Client: What surface of the target does this antibody Fv cover?

Consultant: The target is a GIY-YIG nuclease family protein from Gammaproteobacteria. The binder covers a strand, flanking helices and part of the N-terminus. All structures and binding effects here are computed predictions, not experimental findings.

Client: Here is the target: MTRRKANQYFHVYILVSQSAESVVKVGKANNLSRTRSLARMGYAGRHDWSHIASFPMNSNHEALALESLVIAKLSNQGYKLPRMSWTNLINGKPSYADECFSCSAEHAITVANEMASLIEQHI

And the starting binder, numbered sequentially along each chain: VH: EVQLVESGGDLVKPGGSLKLSCAASGFTFKAFHMSWVRQTPDKRLEWVATIRNKGNKTYYPDTVKGRFTISRDNAKNTLYLQMSSLKSEDTAMYYCTRPFGLSVDFAGPFLYWGQGTSVTVSS VL: NIMMTQSPSSLAVSAGEKVTMNCKSSQSLLDEELDEDALAWYQQKPGQSPKLLIYWADKRHSGVPDRFTGSGSGTDFTLTISSVQTEDLAVYYCHQSLEADKITFGGGTKLEIK

Folding the sequences together gives this model.
Amino acid sequence: MTRRKANQYFHVYILVSQSAESVVKVGKANNLSRTRSLARMGYAGRHDWSHIASFPMNSNHEALALESLVIAKLSNQGYKLPRMSWTNLINGKPSYADECFSCSAEHAITVANEMASLIEQHI
Amino acid sequence: EVQLVESGGDLVKPGGSLKLSCAASGFTFKAFHMSWVRQTPDKRLEWVATIRNKGNKTYYPDTVKGRFTISRDNAKNTLYLQMSSLKSEDTAMYYCTRPFGLSVDFAGPFLYWGQGTSVTVSS
Amino acid sequence: NIMMTQSPSSLAVSAGEKVTMNCKSSQSLLDEELDEDALAWYQQKPGQSPKLLIYWADKRHSGVPDRFTGSGSGTDFTLTISSVQTEDLAVYYCHQSLEADKITFGGGTKLEIK
């Protein structure tokens, strides 16, 4: 029985951490399996990342544009968390997290939908 | 606070038609997919229809396909279900639901539910 | 169509007891790209609308008490209530949403408190 084909789209995704601060991550991927890897790595020092939404785009260019608009909008609203260092638990190496936001998953989804509409109007 | 208020449920005869409405408030309605789910008298839940946030795509199970039409008016924050060729098996409480958006093509699970509107199909 | 079968159809327990209820699907619910099972659990108390408890098989929705635990994978799933309280009197439904046009619910498990 056939599922949807893998890598059919370029995705903008939203992950939510269920920590006390209600933190989301916005990202872009060709493959949504990336999202489970982030929890295993301890991205931004957190292990409770859950996939809550994805926005398939027809091209890498459109996915990058959407991601950039969402990040810019959430940042302008004052939700962007400071860049933070963290240690990747799989490889032991330090890294940085720049795309975390202190807002609800619902708000991030709302912004992403609004930005996707802007992209469609200008295409 | 999110509110979903269904209306339009009634007693109708087999073969009849009925249009349900759901007034939405407390969130950006046009940003989210919307669904109808019904609960039959024996307490079983059955998904009835889903419409994308832009209204450009709809989904139905075979049990109602061709008889029911989901639609939305994003300017009025209102979801609709047009039912025709009604059967006794369509007797149920009809719930308006807002999914969480786990995929752009489909947004389950169903996060918010209204109180429901009752439809009885009886001669 | 993916059939969802819940068992038992009903049960009655005393407050403080552990409860386990099961949900089986006729097909795997695994989303292979996400490596997550597209399975949710709902609670419906008498006279109320359903309320989301668990998504992705084992993730508690915000505000759900930690006595509720979802587990399982593939075709076999379990909801466990570690110490049942009187307010847990409800019907519990499992729900699969693997594909946009094939969404189905289990028949429900009615939990009563003695």

Assume heavy D105L + heavy F106Y were introduced. Is binding predicted to drop?

Consultant: No, it's predicted to stay level. Neither CDR-H3 position engages the target consistently, before or after. The starting design remains the incumbent, our best so far.

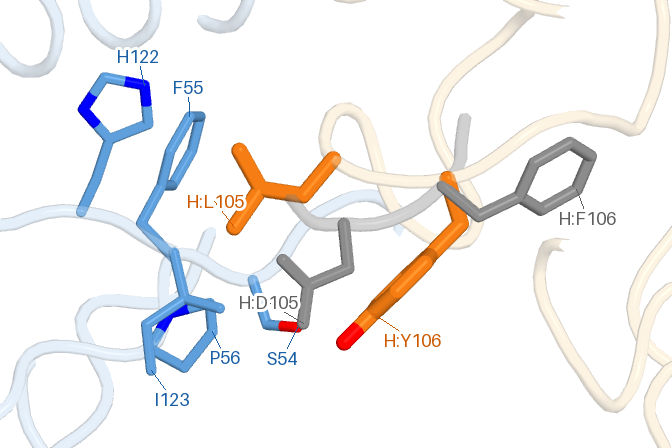
Heavy D105L + heavy F106Y near target Ser54 and Pro56, old binder overlaid on the new pose, with old side chains gray, new ones orange and target residues blue. Only one of the repeated predictions is pictured each time, with dashes for its possible hydrogen bonds; the text counts only contacts that most of the models share.

Client: Could heavy F32V + heavy Y112F + light E33N give a tighter hold?

Consultant: No, a far looser predicted hold. The mutant has no reliable placement, so its contacts are unknown. Shrinking heavy Phe32 may sacrifice its fit against target Glu106 and Ile109, but I can't separate the replacements.

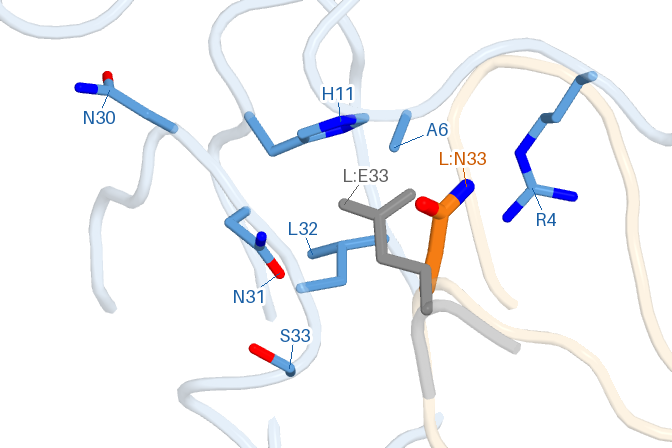
Light E33N, overlaid on the earlier pose, near target Leu32 and Ser33.

Client: Is heavy V104E + heavy D105L + light L34V harmful or helpful?

Consultant: Neither, the predictions suggest. Heavy Leu105 reaches target Pro56, heavy position 104 stays peripheral, and light Val34 meets target Leu32 and His51 just as leucine does. The incumbent stays.

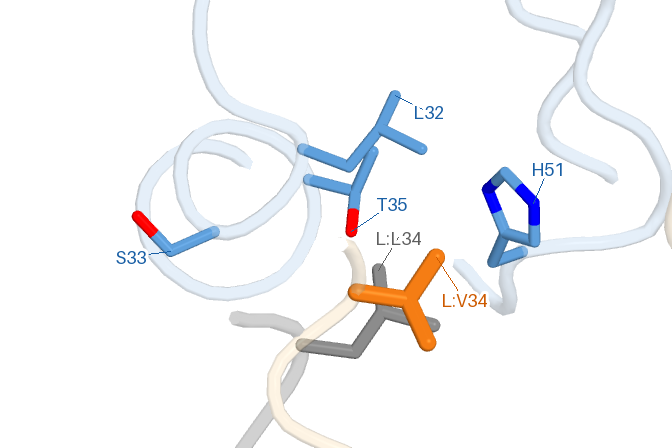
Light L34V beside target Leu32 and His51.

Client: Say we engineered in heavy G108L + light E33L + light L34V. Gain, loss, or no real change?

Consultant: A large predicted gain, making this the incumbent. In CDR-H3, heavy Leu108 reaches target Ile52, which glycine doesn't. In CDR-L1, light Leu33 trades target Leu32 for Ala6, keeping its backbone hydrogen bond to Ser33, while light Val34 retains its partners. The binder resettles, and heavy Ser103 hydrogen-bonds to target Ser54. Added hydrophobic contact plausibly helps, though no replacement earns sole credit.

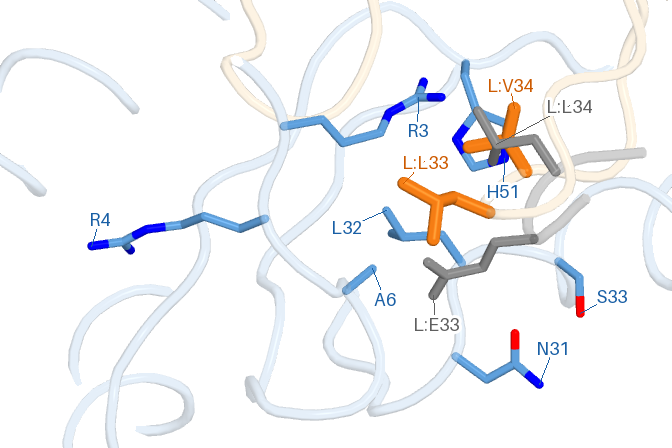
Light E33L + light L34V near target Ala6, Leu32 and His51.

Client: True or false: light L33W + light D101N binds less tightly than the incumbent.

Consultant: True, far less tightly in the model. Light Trp33 spreads across target Arg4, Tyr9 and His11 but lacks leucine's backbone bond to Ser33. Light position 101 releases target Thr2, and heavy Asp105 loses hydrogen bonds to target His11 and Ser54. The bulky ring may displace its neighbours.

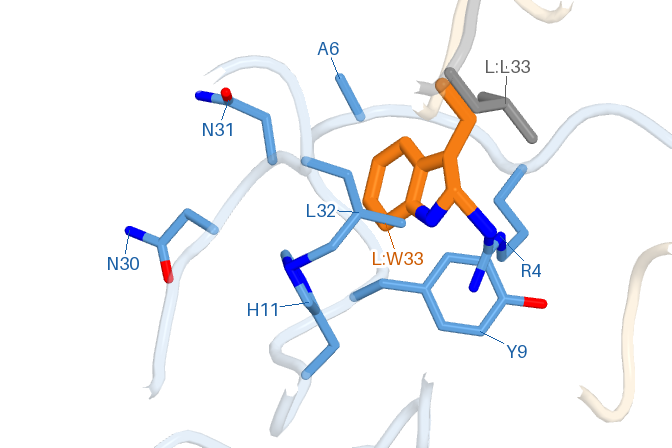
Light L33W among target Arg4, Tyr9 and His11.

Client: Assume heavy D105L + heavy F106Y were introduced into this incumbent. Is binding predicted to drop?

Consultant: No, it's predicted to rise, and both carry forward. Heavy position 105 exchanges its bonds to target His11 and Ser54 for contact with Met1, Arg3 and Ala6, including a backbone hydrogen bond to Arg3. Heavy Tyr106 lies along target His51 to Ser54, like phenylalanine, but also hydrogen-bonds to the Ala53 backbone. This previously neutral pair probably matters now because the resettled loop reaches the target.

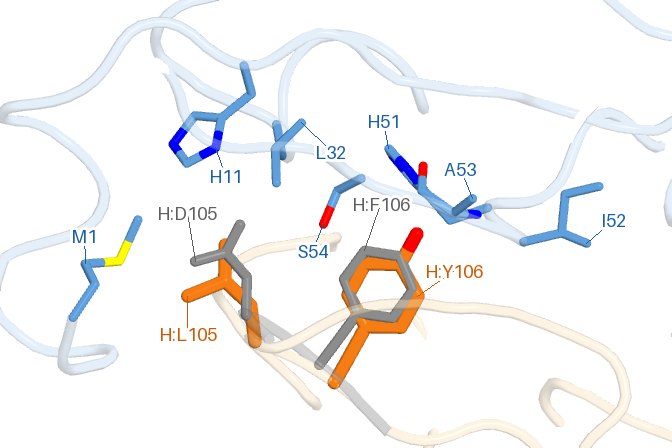
Heavy D105L + heavy F106Y near target Met1, Ile52 and Ala53.

Client: Could heavy A31S + heavy R52F + heavy V104E tighten the hold?

Consultant: No, the predicted hold stays similar, so the incumbent stands. Heavy positions 31 and 104 ease away from target Asn113 and Pro56 respectively, suggesting those contacts matter little. Heavy position 52 makes no lasting contact either way.

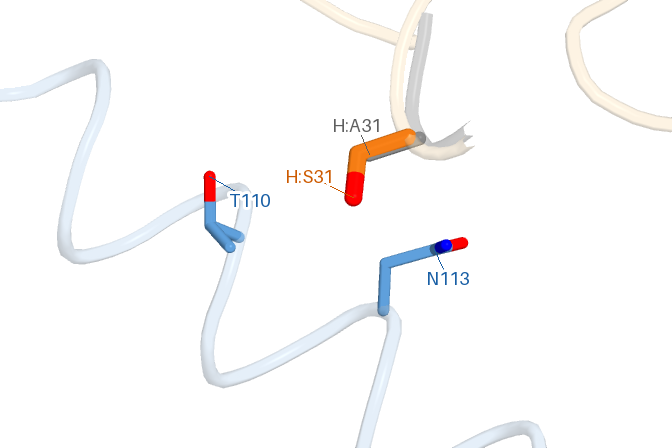
Heavy A31S beside target Thr110 and Asn113.

Client: Is heavy L105W + light E32D + light D35P harmful or helpful?

Consultant: Harmful, by prediction. Heavy Trp105 reaches target Tyr9, His11 and Pro56 but surrenders the backbone bond to Arg3, which extra surface may not repay. Light Pro35 keeps its backbone bond to target Arg36 but no longer rests against it or Ser33. Light position 32 stays marginal.

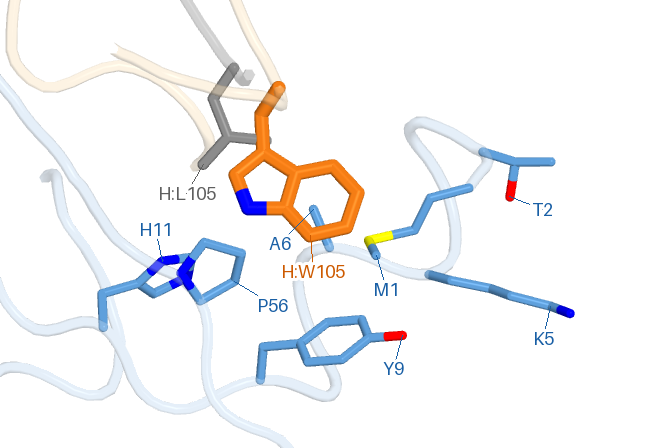
Heavy L105W among target Met1, Tyr9, His11 and Pro56.

Client: Say we engineered in heavy G26N + heavy F32Y + heavy Y106F. Gain, loss, or no real change?

Consultant: A large predicted loss. Without the hydroxyl, heavy Phe106 loses the bond to target Ala53 and retains only His51. In CDR-H1, heavy Tyr32 keeps target Ile109 but leaves Glu106, and heavy Asn26 loses glycine's faint contact there. Either loop could be responsible.

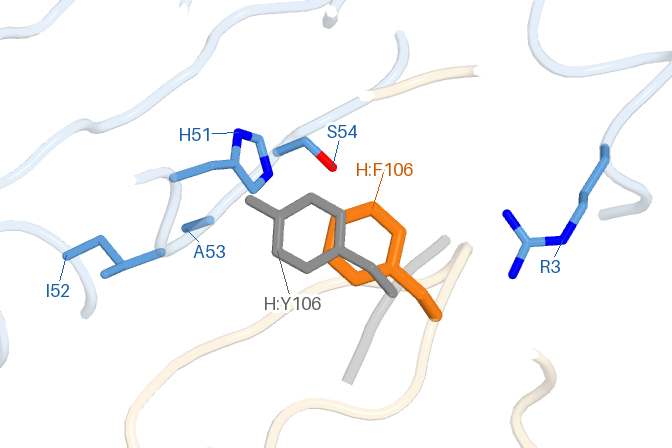
Heavy Y106F beside target His51, Ile52 and Ala53.

Client: True or false: heavy R52F + light E32T binds less tightly than the incumbent.

Consultant: False; predicted binding is roughly equal. Heavy position 52 remains disengaged and light position 32 only grazes target Ser33, so removing these charges apparently costs little. Neither is kept.

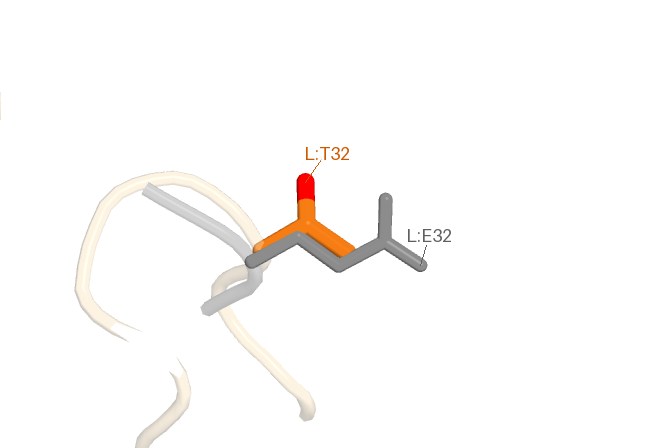
Light E32T, with no target residue near enough to draw.

Client: Assume heavy Y106F + light D35Y were introduced. Is binding predicted to drop?

Consultant: Yes, it's predicted to drop. Heavy Phe106 again lacks the bond to target Ala53 and lets go of Ile52. Light Tyr35 still leans on target Ser33 and Arg36 but loses the backbone bond to Arg36, whose positive charge may favor aspartate.

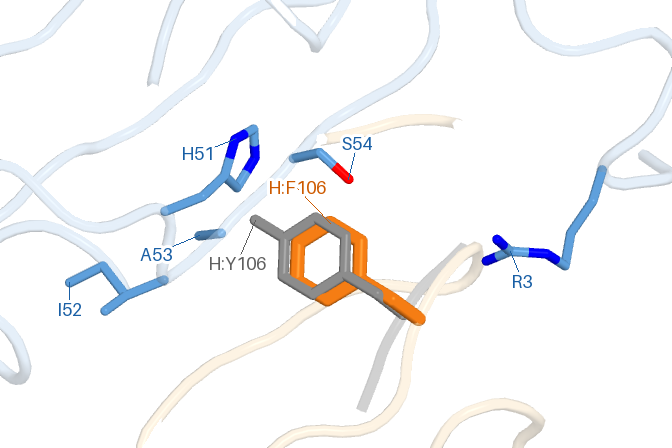
Heavy Y106F near target Ile52, Ala53 and Ser54.

Client: Could heavy L105D + light L33D give a tighter hold?

Consultant: No, a much looser one is expected. Light Asp33 gains a salt bridge to target Arg3, but heavy Asp105 abandons target Met1 and Ala6, and heavy Tyr106 loses Ile52 and its Ala53 bond. Despite the basic N-terminus, these neighbouring positions seem to prefer leucines; two carboxylates may repel each other.

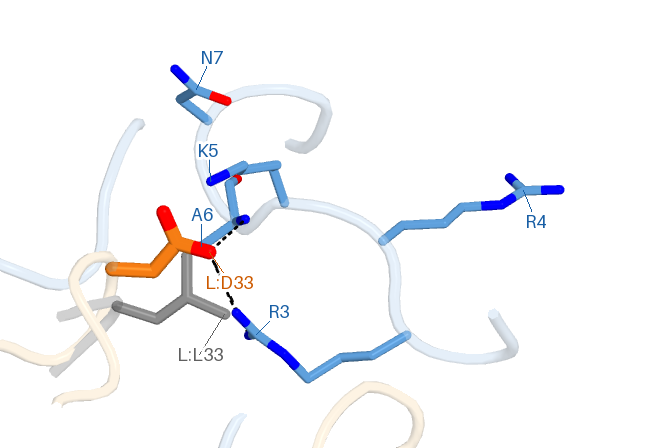
Light L33D near target Arg3 and Ala6.

Client: Is heavy G26D + heavy S103K harmful or helpful?

Consultant: Very harmful, the model suggests. Long, charged heavy Lys103 loses serine's hydrogen bond to target Ser54, and heavy Asp26 makes no lasting contact. The binder moves, separating heavy Phe32 from target Glu106. Poor fit at the strand or an acid near Glu106 could each contribute.

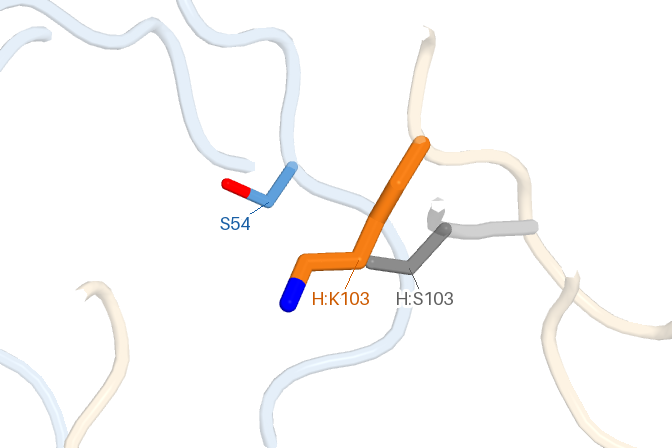
Heavy S103K beside target Ser54.

Client: Say we engineered in heavy A31T + heavy R98Y + light L33Y. Gain, loss, or no real change?

Consultant: A large computed loss. Heavy Tyr98 forfeits arginine's salt bridge with target Glu106, possibly an anchor. The binder slides: heavy Thr31 moves from target Asn113 to Glu114 and Ser117, and heavy Phe32 leaves target Glu106 and Ile109. Light Tyr33 hydrogen-bonds to target Asn7 but, like tryptophan, loses the Ser33 backbone bond.

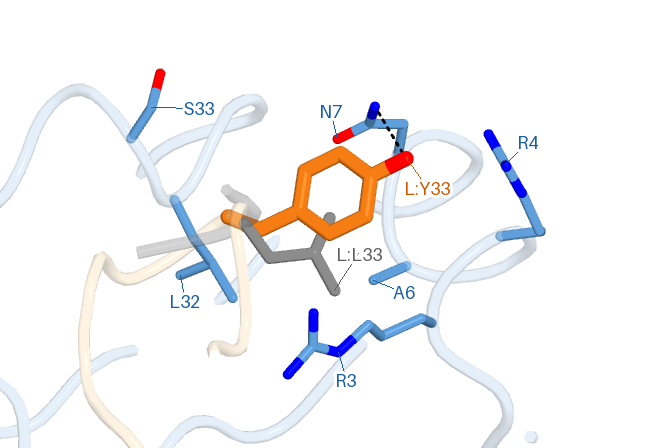
Light L33Y near target Asn7 and Ser33.

Client: True or false: heavy V104W + heavy Y106F + light V34L binds less tightly than the incumbent.

Consultant: True, it's predicted to bind far less tightly. Heavy Trp104 extends beyond target Pro56 to Ser54, Phe55 and Ile123, yet heavy Phe106 retains only His51. Light Leu34 keeps valine's partners. The missing hydroxyl is again a suspect, though tryptophan may also crowd the loop.

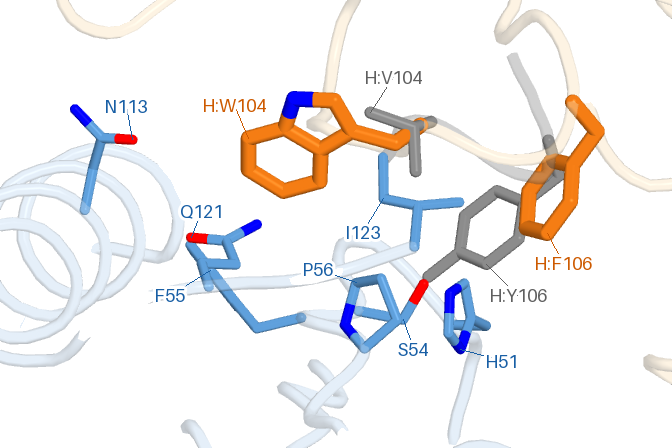
Heavy Y106F + heavy V104W near target His51, Phe55 and Ile123.

Client: Assume heavy R98Y + light D31Q + light K59M were introduced. Is binding predicted to drop?

Consultant: Yes, a steep drop is predicted. Each replacement removes a charge facing an opposite one. Heavy Tyr98 manages only a hydrogen bond to target Glu106, light Gln31 loses the salt bridge to target Arg3, and light Met59 keeps target Ser50 but not Asp48. Light Asp35 picks up target Arg3, apparently without compensating.

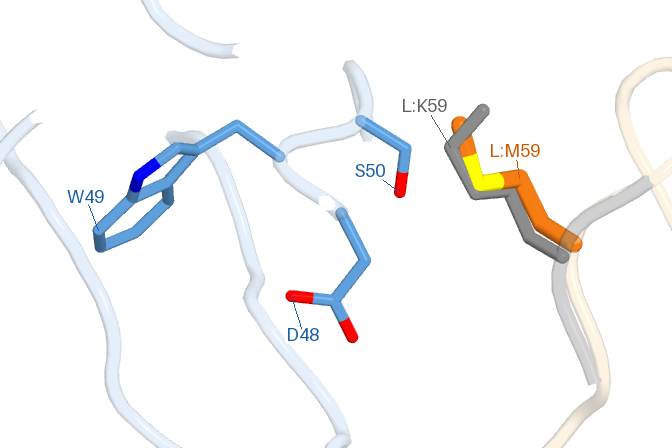
Light K59M beside target Asp48 and Ser50.

Client: Which design comes out best?

Consultant: The one carrying heavy D105L + heavy F106Y + heavy G108L + light E33L + light L34V. It has a confidently modelled interface and is predicted to bind far better than the start.

Its sequence is: VH: EVQLVESGGDLVKPGGSLKLSCAASGFTFKAFHMSWVRQTPDKRLEWVATIRNKGNKTYYPDTVKGRFTISRDNAKNTLYLQMSSLKSEDTAMYYCTRPFGLSVLYALPFLYWGQGTSVTVSS VL: NIMMTQSPSSLAVSAGEKVTMNCKSSQSLLDELVDEDALAWYQQKPGQSPKLLIYWADKRHSGVPDRFTGSGSGTDFTLTISSVQTEDLAVYYCHQSLEADKITFGGGTKLEIK

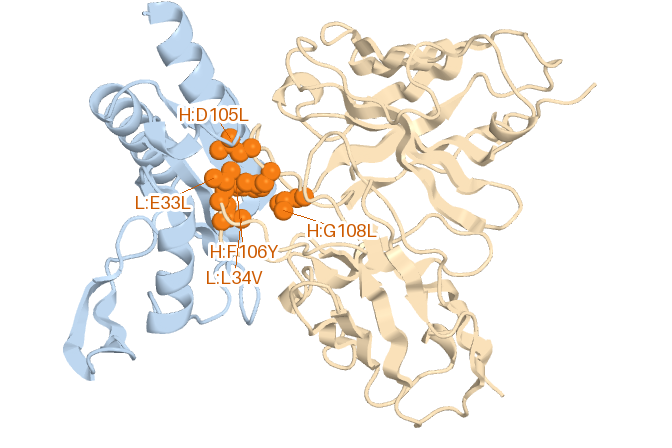
The final complex, target pale blue and binder pale orange, with side chains that differ from the start as orange spheres.

Client: So what does this target want from a binder?

Consultant: The predictions favor CDR-H3 lying along the target strand from His51 to Ser54. Heavy Leu102 pairs with its backbone, small heavy Ser103 bonds to Ser54, and heavy Tyr106 bonds to Ala53. Hydrophobic heavy Phe100 and Leu108 cover target Ile52.

At the target's N-terminus they favor leucines at heavy 105 and light 33, with backbone bonds to target Arg3 and Ser33 respectively. Elsewhere, they favor heavy Phe32 against target Ile109 and matched charges: heavy Arg98 with target Glu106, light Asp31 with target Arg3, and light Lys59 near target Asp48. Heavy 52 and light 32 look tolerant.

They argue against large aromatics or paired acids at those two leucines, lysine at heavy 103, and removing the heavy Tyr106 hydroxyl or the matched charges. Because replacements come in groups, each preference is an inference, and a side chain may pay off only once its loop reaches the target.